An antibody Fv against a bacterial MSMEG_0570 family protein

The target, a bacterial protein of the MSMEG_0570 family: MPDVLFDVRWPDGSTQSFYSPSLIVKDYFEAGAQYSLDDFLARTRECMTIADERVRAKYGIGCSESAMTLAGVEYGVRRFTARADAGEPDPGAGKVTVERFRSWGAPPA

The starting antibody Fv: VH: QVQLVQSGAEVKKPGSSVKVSCKASGYTFTHSYSSWVRQAPGQGLEYLGYISFYILTANYNEKFKGRVTITADKSTSTAYMELSSLRSEDTAVYYCARSILPPTASRLFDVWGQGTMVTVSS VL: DVVMTQSPLSLPVTLGQPASISCRSSQSLLTSNGNNRLNWFQQRPGQSPRRLIYKASTRDSGVPDRFSGSGSGTDFTLKISRVEAEDVGVYYCMQNFNTPYTFGQGTKLEIK

Predicted complex (target, then binder):
């Protein structure tokens, strides 16, 4: 199945890349757009659920990469929510930027 | 055809809550959102948030987080928006609107409900 | 939040004449694919909004061809080539590039 990476910038300016085993993620995020922590999580959950269903339909078993990506996003969202609740500085105002999509294995721009 | 039918007008006192329903007909079972927008008298449109009928996860405009709750019942194709701790400035017409998933497909807000007037007065 | 600014806010037009409504965004709405995440809505008196245009220039189904959208990046225009009586109402632009989605203030079109 075609796959893709999506590079994000967290509210503190740090970056992270996530793997999607399906191009469906390109239908849920715009490159260069910003999302609240909750919106980013909601969209990731939805598109990773669809990606897992596509893998199940083709191979009969779920996709561990979809689950790992969702877990990574959940961890990041919990982390930055906790930092905001604790009153830590938040130069990104609680927003996550989806910066770009890359072919799997391509270096960050 | 897809139609969105909302519950009737409400008159509420400050400090109370209101819950507006939005029933979809003509299919919304997969890959659609119920999005919510309000319009104060003589004012423009303001986005509140959405819920996905697919995974039942809601998202809110941060301006309203903590006061707005959006839920859905997939079996009846009905979404609900509840606004708590009402103030006079919450007086507005509240609309639901459909968005077809995926969000980048440019099918955002393509069908609207008729609107629900919520009046907050003492 | 992305600020959407419309002008004019009030637009009296003679029946049969053209109308033009401007919308500017506080940041670019142009995606890397060359699409602009800009929409136009019409709200007739006493009615819900109806989408007219998406992707800045693509008419929605059932929208008359006298409506056209143009522009890119931060500056966008809705044009009505010949205003008809049924076109009376308020027109809003909306961006769907960043969340929360945001609307312009509206332009009230009236027949003089």
């Amino acid at each position: 199945m075609p796959d893709v990476l999506f590079d994000v910038r967290w509210p503190d300016g740090s970056t992270q890349s996530f793997y999607s085993p399906s191009l469906i993620v390109k239908d849920y995020f715009e490159a260069g757009a910003q999302y609240s922590l909750d919106d980013f999580l909601a969209r990731t959950r939805e598109c990773m659920t669809i990606a897992d269903e596509r893998v199940r339909a083709k191979y009969g078993i779920g996709c561990s990469e979809s689950a790992m990506t969702l877990a990574g996003v959940e961890y990041g969202v919990r982390r930055f929510t906790a930092r905001a609740d604790a009153g830590e500085p938040d130069p990104g105002a609680g927003k996550v930027t989806v910066e770009r999509f890359r072919s799997w294995g391509a270096p960050p721009a | 055809q897809v139609q969105l039918v909302q519950s009737g007008a409400e008159v509420k006192k400050p400090g109370s809550s209101v819950k507006v329903s939005c029933k979809a007909s003509g299919y919304t079972f997969t890959h659609s959102y119920s999005s919510w927008v309000r319009q104060a008298p003589g004012q423009g449109l303001e986005y509140l948030g959405y819920i996905s009928f697919y995974i039942l996860t809601a998202n809110y405009n941060e301006k309203f987080k903590g006061r707005v709750t959006i839920t859905a019942d997939k079996s009846t194709s009905t979404a609900y928006m509840e606004l708590s701790s009402l103030r006079s400035e919450d007086t507005a017409v509240y609309y639901c609107a459909r968005s077809i998933l995926p969000p980048t497909a440019s099918r955002l807000f393509d069908v609207w409900g008729q609107g629900t007037m919520v009046t907050v007065s003492s | 939040d992305v600020v959407m600014t419309q002008s004019p806010l009030s637009l009296p037009v003679t029946l049969g004449q053209p109308a033009s409504i401007s919308c500017r965004s506080s940041q670019s709405l142009l995606t890397s694919n060359g699409n602009n995440r800009l929409n136009w809505f019409q709200q007739r008196p006493g009615q819900s909004p109806r989408r007219l245009i998406y992707k800045a220039s693509t008419r929605d189904s059932g929208v008359p061809d006298r409506f056209s959208g143009s522009g890119s990046g931060t500056d966008f225009t809705l044009k009505i080539s010949r205003v008809e009586a049924e076109d009376v109402g308020v027109y809003y632009c909306m961006q769907n590039f960043n969340t929360p989605y945001t609307f312009g203030q509206g332009t009230k079109l009236e027949i003089k």

The site was largely acidic. Target residues D38, D39, E46 and E53 lay on a helical face with R43 and I50, while helical D27 and Y28 led through a loop bearing E30 and A31 into a strand from G32 to S36. The heavy chain covered mainly the helices, and the light chain mainly the loop and strand.

Every structure and binding effect described here was computed, not measured. Antibody residues carry the prefix H: or L: and are numbered sequentially along the heavy or light chain; target residues have no prefix. Each design was compared with the working design, initially the starting Fv.

1. The first design combined H:P102→A / L:F97→L. The proline, in CDR-H3, had rested on D27 and Y28, and the phenylalanine, in CDR-L3, on G32 and A33. As modeled, the pair appeared to impair binding severely, and it was dropped. No reliable pose emerged. Both substitutions removed rings and may have cost close packing, but their effects could not be separated.

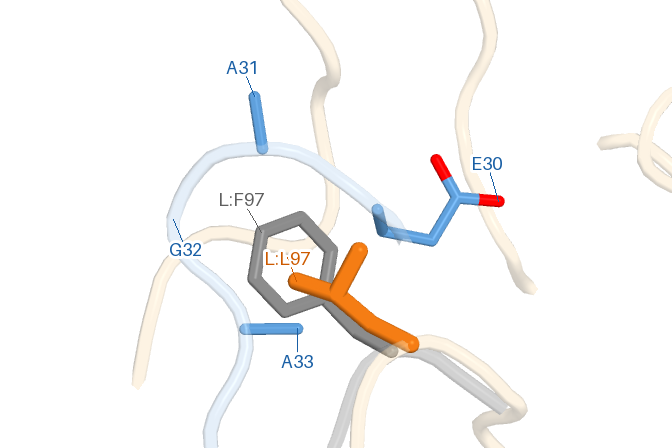
L:F97→L laid onto the earlier pose, with the old side chain gray, the new one orange and target residues E30, A31, G32 and A33 blue. Throughout, dashed lines are the polar contacts of just the one model drawn; a bond that most other predictions lack is treated as absent in the text.

2. In H:Y54→L / L:Y101→F, two tyrosines were replaced. The first, in CDR-H2, had lain along E46, T49, I50 and E53 and hydrogen-bonded to E53; the second, in CDR-L3, had hydrogen-bonded to R43. This variant was expected to bind far more weakly than the working design and was set aside. Its placement was uncertain, but neither new side chain could form a hydrogen bond, a plausible source of the loss.

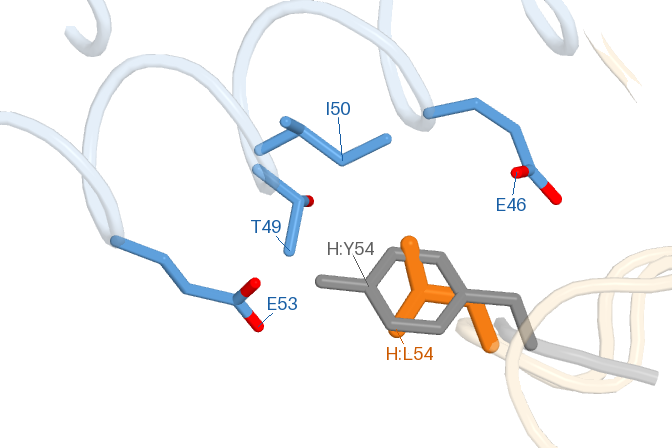
H:Y54→L beside target residues E46, T49, I50 and E53.

3. H:A58→L enlarged a CDR-H2 residue that had only grazed A42. Upon this substitution, the complex was predicted to form less readily, so alanine stayed. The variant could not be placed with confidence, and so slight an original contact did not explain the result.

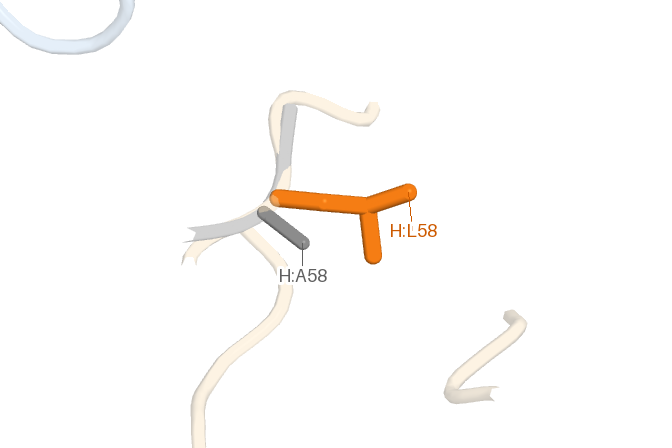
H:A58→L, with no target residue near enough to be drawn.

4. H:P103→F / L:N98→S changed a CDR-H3 proline lying against R43 and a CDR-L3 asparagine hydrogen-bonded to the backbone of Q34. With this pair, the predicted hold on the target tightened, and the variant became the working design. H:F103 packed against both Y28 and R43 and formed a main-chain hydrogen bond with D27, while L:S98 bonded to Q34. Elsewhere H:L101 reached Y28, L:Q27 bonded to Q34 and L:D1 formed a salt bridge with K95. In exchange, H:Y54 left T49, H:P102 left Y28 and H:T104 lost its bond to the D27 backbone. The aromatic ring may have bridged Y28 and R43 better than proline could, although neither substitution was tested alone.

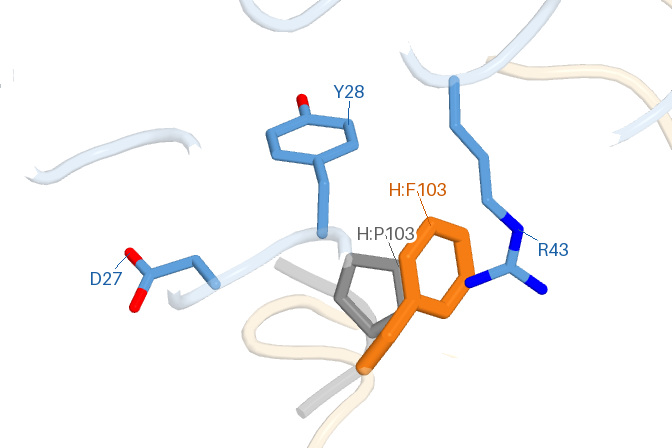
H:P103→F among target residues D27, Y28 and R43.

5. H:P102→N replaced the neighboring proline, which still leaned on D27. The substitution merited attention because it impaired predicted binding, and it was not kept. Asparagine scarcely reached D27, and H:F103 lost both its main-chain bond to D27 and its packing on Y28. New contacts from H:Y50 to D39 and from H:N59 to the D38 backbone did not compensate. Proline, with its restricted backbone, probably held the loop in a shape that presented its neighbor to the target.

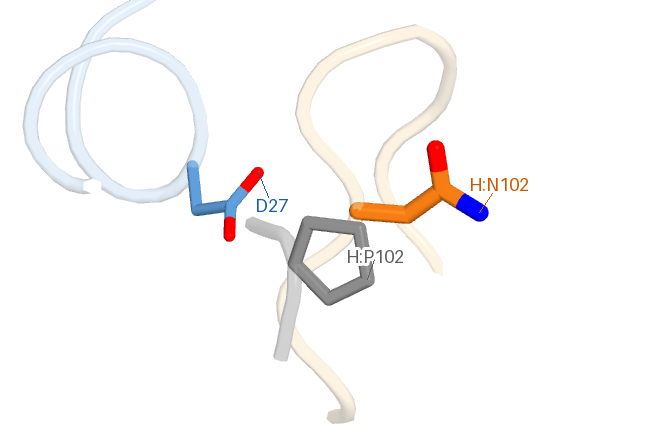
H:P102→N next to target residue D27.

6. L:T31→K altered a CDR-L1 threonine that, in the working design, both touched E30 and hydrogen-bonded to it. In the model, lysine appeared to impair binding greatly, and threonine was retained. No dependable pose was found. Although a positive charge might seem to suit a glutamate, the position may have required a short side chain bonding at close range.

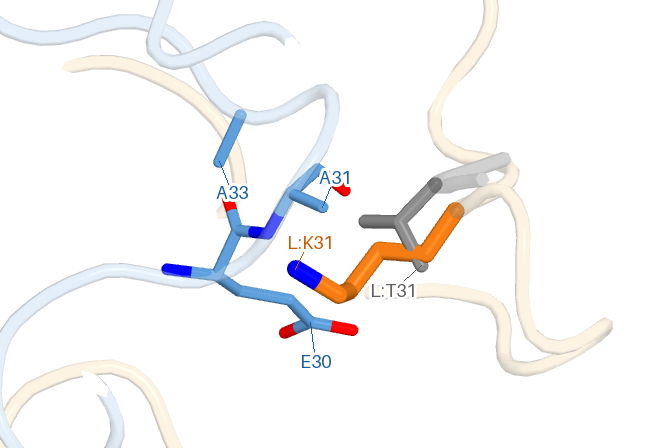
L:T31→K laid onto the earlier pose, with target residues E30, A31 and A33.

7. H:L101→I exchanged a CDR-H3 leucine resting on Y28 for its isomer. The variant was expected to bind more tightly than the working design, and took its place. Isoleucine kept the Y28 contact, and H:N59 gained a hydrogen bond to the backbone of D38. Branching nearer the main chain may have steadied the loop, though the local contacts showed no clear cause.

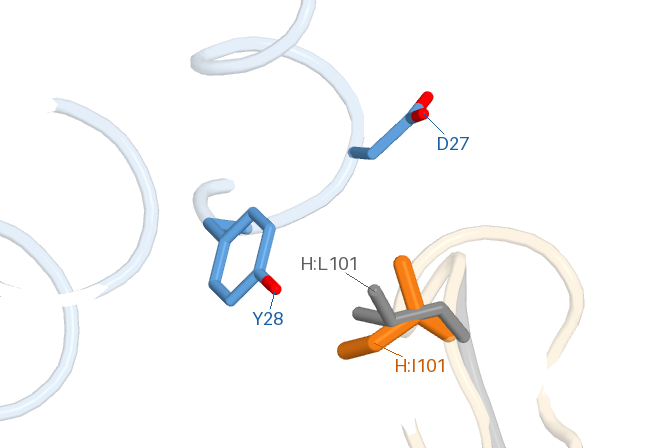
H:L101→I beside target residues D27 and Y28.

8. H:S52→E / H:T104→M replaced a CDR-H2 serine hydrogen-bonded to E46 and a CDR-H3 threonine lying against E30. Upon these substitutions, the modeled complex formed far less readily, and both were discarded. The new contacts could not be established. A glutamate facing E46 would probably have been repelled, but the longer methionine could also have contributed.

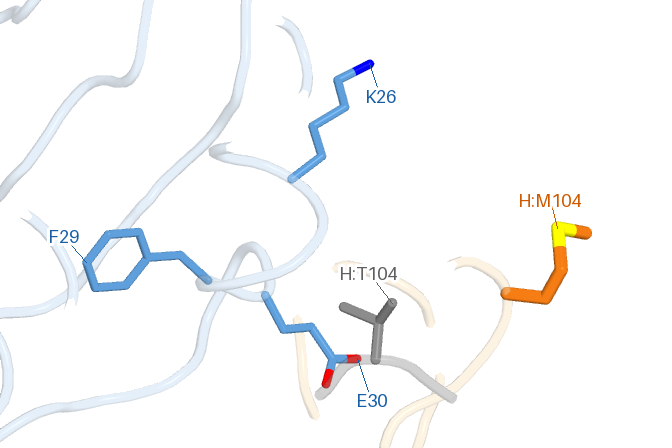
H:T104→M laid onto the earlier pose, with target residues K26, F29 and E30.

9. H:I101→H / L:T31→V changed the isoleucine on Y28 and the threonine bonded to E30. With this pair, the computed hold loosened sharply, and the working design stood. Histidine still met Y28 and valine still met E30, but the hydrogen bond was gone. Because valine has nearly the shape of threonine, the missing hydroxyl was a reasonable suspect, as was the more polar histidine.

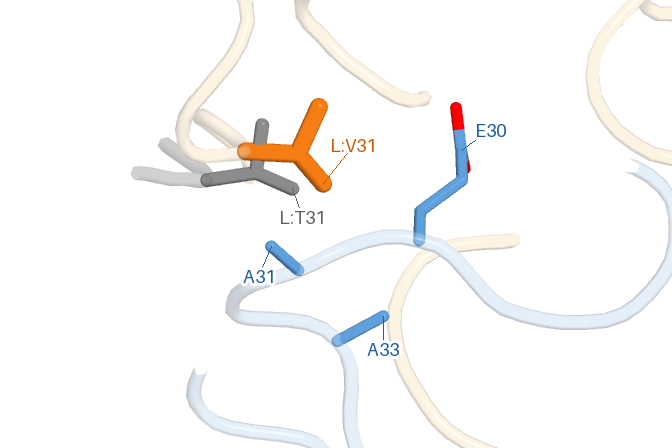
L:T31→V near target residues E30, A31 and A33.

10. L:N96→D introduced a negative charge at a CDR-L3 position that had made no lasting contact with the target. It merited attention because it greatly improved predicted binding, and it was carried forward. Aspartate made no steady contact either, yet in CDR-L1, L:S32 now packed against A31 and L:N35 against E30. The effect was presumably indirect, perhaps a better seating of that neighboring loop.

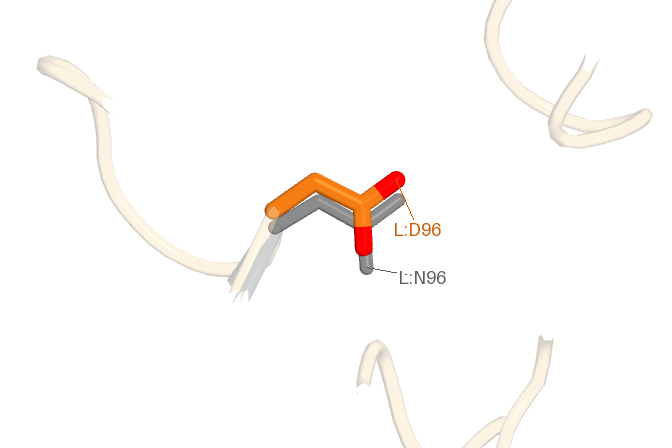
L:N96→D, with no target residue near enough to be drawn.

11. L:S32→M replaced a CDR-L1 serine that touched A31 and bonded to its backbone through both main chain and hydroxyl. As modeled, the substitution appeared to leave binding essentially unaffected, and serine was kept. Methionine preserved the packing and the main-chain bond, suggesting that the hydroxyl was dispensable or that the larger side chain made up for it.

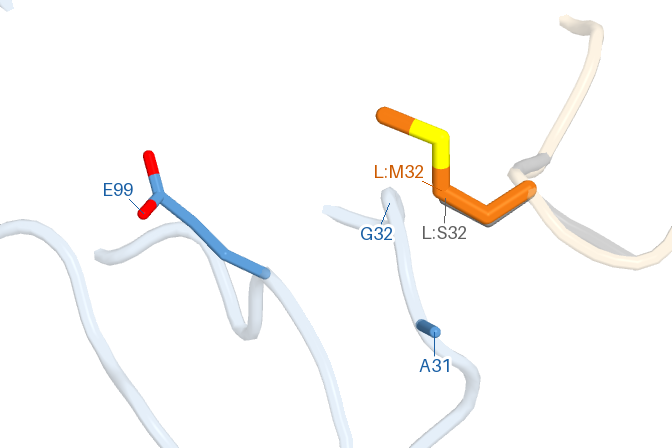
L:S32→M with target residues A31, G32 and E99.

12. H:Y50→H shortened a CDR-H2 residue that had hydrogen-bonded to D39. The variant was expected to bind more weakly than the working design and was not adopted. Histidine only brushed D39, and L:S98 lost its packing against Q34. The smaller ring probably lacked the reach to replace the tyrosine hydroxyl.

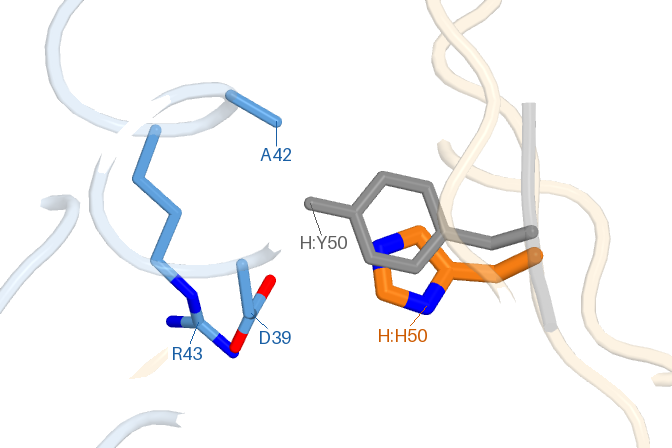
H:Y50→H facing target residues D39, A42 and R43.

13. H:S52→R / L:T31→N replaced the small hydroxyl residues bonded to E46 and E30, respectively. Upon this change, the complex was predicted to form far less readily, and the pair was rejected. No trustworthy pose resulted. Poor tolerance of larger side chains at H:S52, whatever their charge, would fit this design and design 8, but the serine was never changed alone.

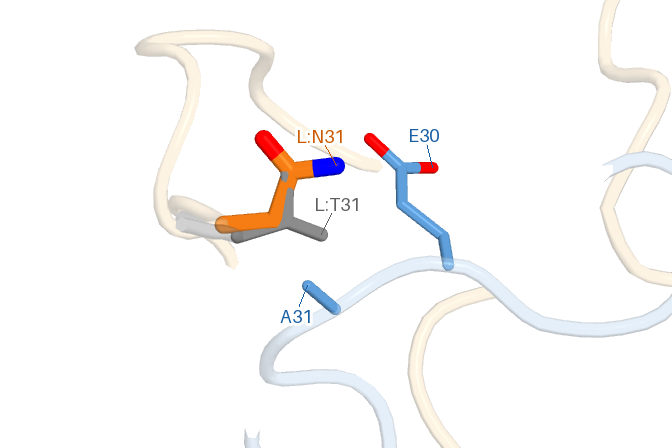
L:T31→N laid onto the earlier pose, with target residues E30 and A31.

14. L:F97→L / L:S98→T altered CDR-L3 where it followed the target strand. The phenylalanine had covered G32, A33 and Q34 and shared a main-chain bond with Q34; the serine had touched and hydrogen-bonded to Q34. With the pair, the predicted hold loosened greatly, and neither was kept. Leucine met only A33, while threonine touched Q34 and bonded to its backbone. H:Y33 gained packing on E46, but L:T99 lost its main-chain bond with Q34, L:D1 its salt bridge with K95 and H:I55 its contact with T49. The ring may have kept the loop aligned with the strand, a reading consistent with design 1 but isolated by neither design.

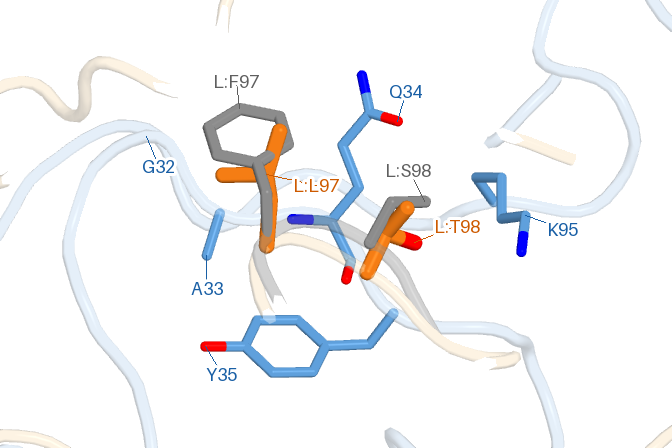
L:F97→L / L:S98→T with target residues G32, A33, Q34, Y35 and K95.

15. H:H31→Y enlarged a CDR-H1 histidine that had only skimmed Y28 and I50. It merited attention because it hardly moved predicted binding, and histidine remained. Tyrosine did settle against I50, but that contact apparently added little.

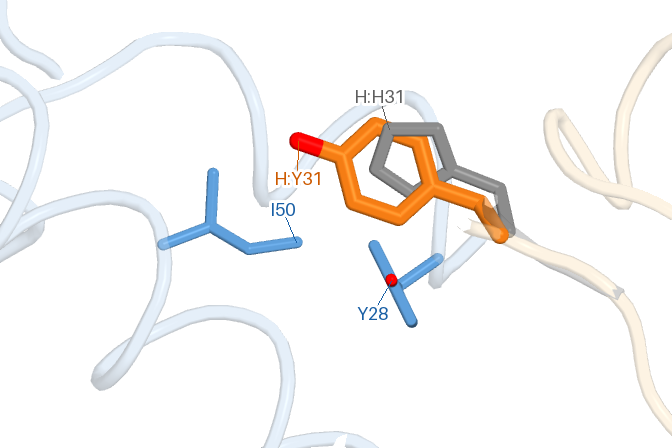
H:H31→Y near target residues Y28 and I50.

16. H:H31→F replaced the same lightly engaged histidine with a nonpolar ring. In the model, this appeared to leave binding about the same, and the working design was unchanged. Phenylalanine also lay against I50, suggesting that extra packing there brought little net gain, with or without a hydroxyl.

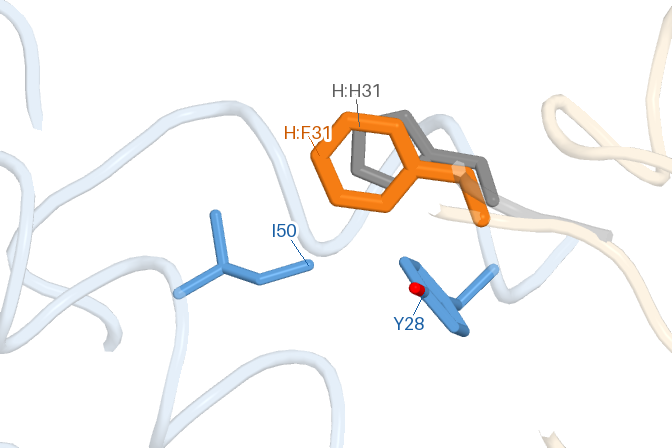
H:H31→F near target residues Y28 and I50.

17. H:Y54→D replaced the CDR-H2 tyrosine that lay on E46 and I50 and hydrogen-bonded to E53. The variant was expected to bind far more weakly than the working design and was discarded. Aspartate lost those contacts and brought its charge close to E46, while L:N35 ceased to pack against E30. Repulsion and the loss of the ring probably acted together.

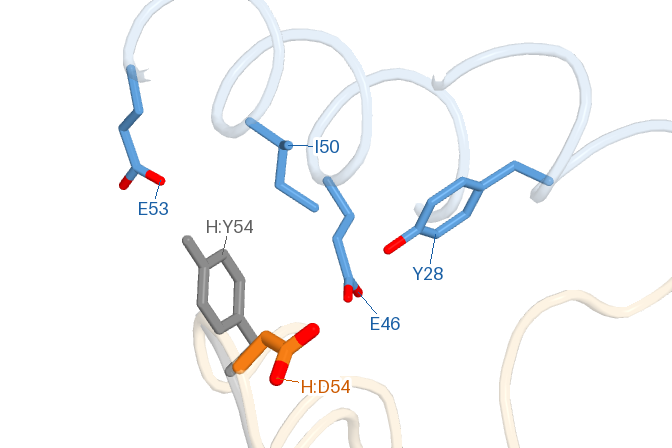
H:Y54→D among target residues Y28, E46, I50 and E53.

The best design overall was design 10, which carried H:L101→I / H:P103→F / L:N96→D / L:N98→S. It was predicted to bind far better than the starting Fv, with a confidently modeled interface.

Its sequence: VH: QVQLVQSGAEVKKPGSSVKVSCKASGYTFTHSYSSWVRQAPGQGLEYLGYISFYILTANYNEKFKGRVTITADKSTSTAYMELSSLRSEDTAVYYCARSIIPFTASRLFDVWGQGTMVTVSS VL: DVVMTQSPLSLPVTLGQPASISCRSSQSLLTSNGNNRLNWFQQRPGQSPRRLIYKASTRDSGVPDRFSGSGSGTDFTLKISRVEAEDVGVYYCMQDFSTPYTFGQGTKLEIK

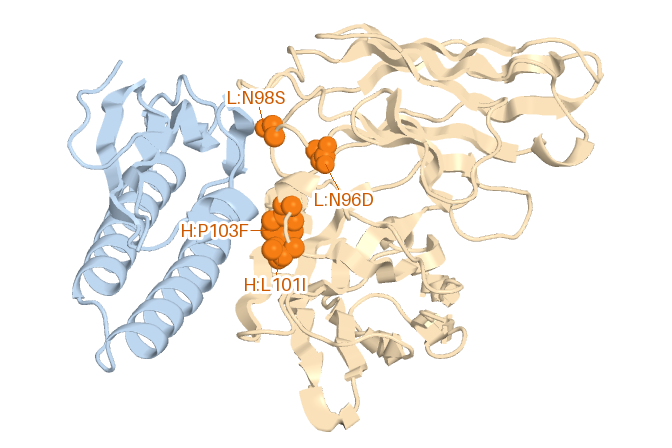
The whole final complex, with the target pale blue, the binder pale orange and the side chains that differ from the start as orange spheres.

Against this target, the predictions favored neutral hydrogen-bond donors of suitable length opposite the acidic residues: tyrosine at H:50 for D39 and at H:54 for E53, threonine at L:31 for E30 and, less certainly, serine at H:52 for E46. Salt bridges from L:R37 to E30, H:K65 to D38 and L:D1 to K95 accompanied these bonds but were not tested directly. Over D27, Y28 and R43, the predictions favored a hydrophobic and probably stiff run of H:I101, H:P102 and H:F103. Along the strand they favored aromatic L:F97 and small L:S98, beside the main-chain bonds of L:T99, with aspartate at L:96 apparently helping indirectly. The evidence for H:F103, L:F97 and L:S98 came only from paired substitutions.

H:H31 and L:S32 tolerated larger side chains without predicted benefit. The predictions disfavored an acid near E46, lysine at L:31, a shorter ring at H:50, leucine at H:58 and the loss of proline at H:102.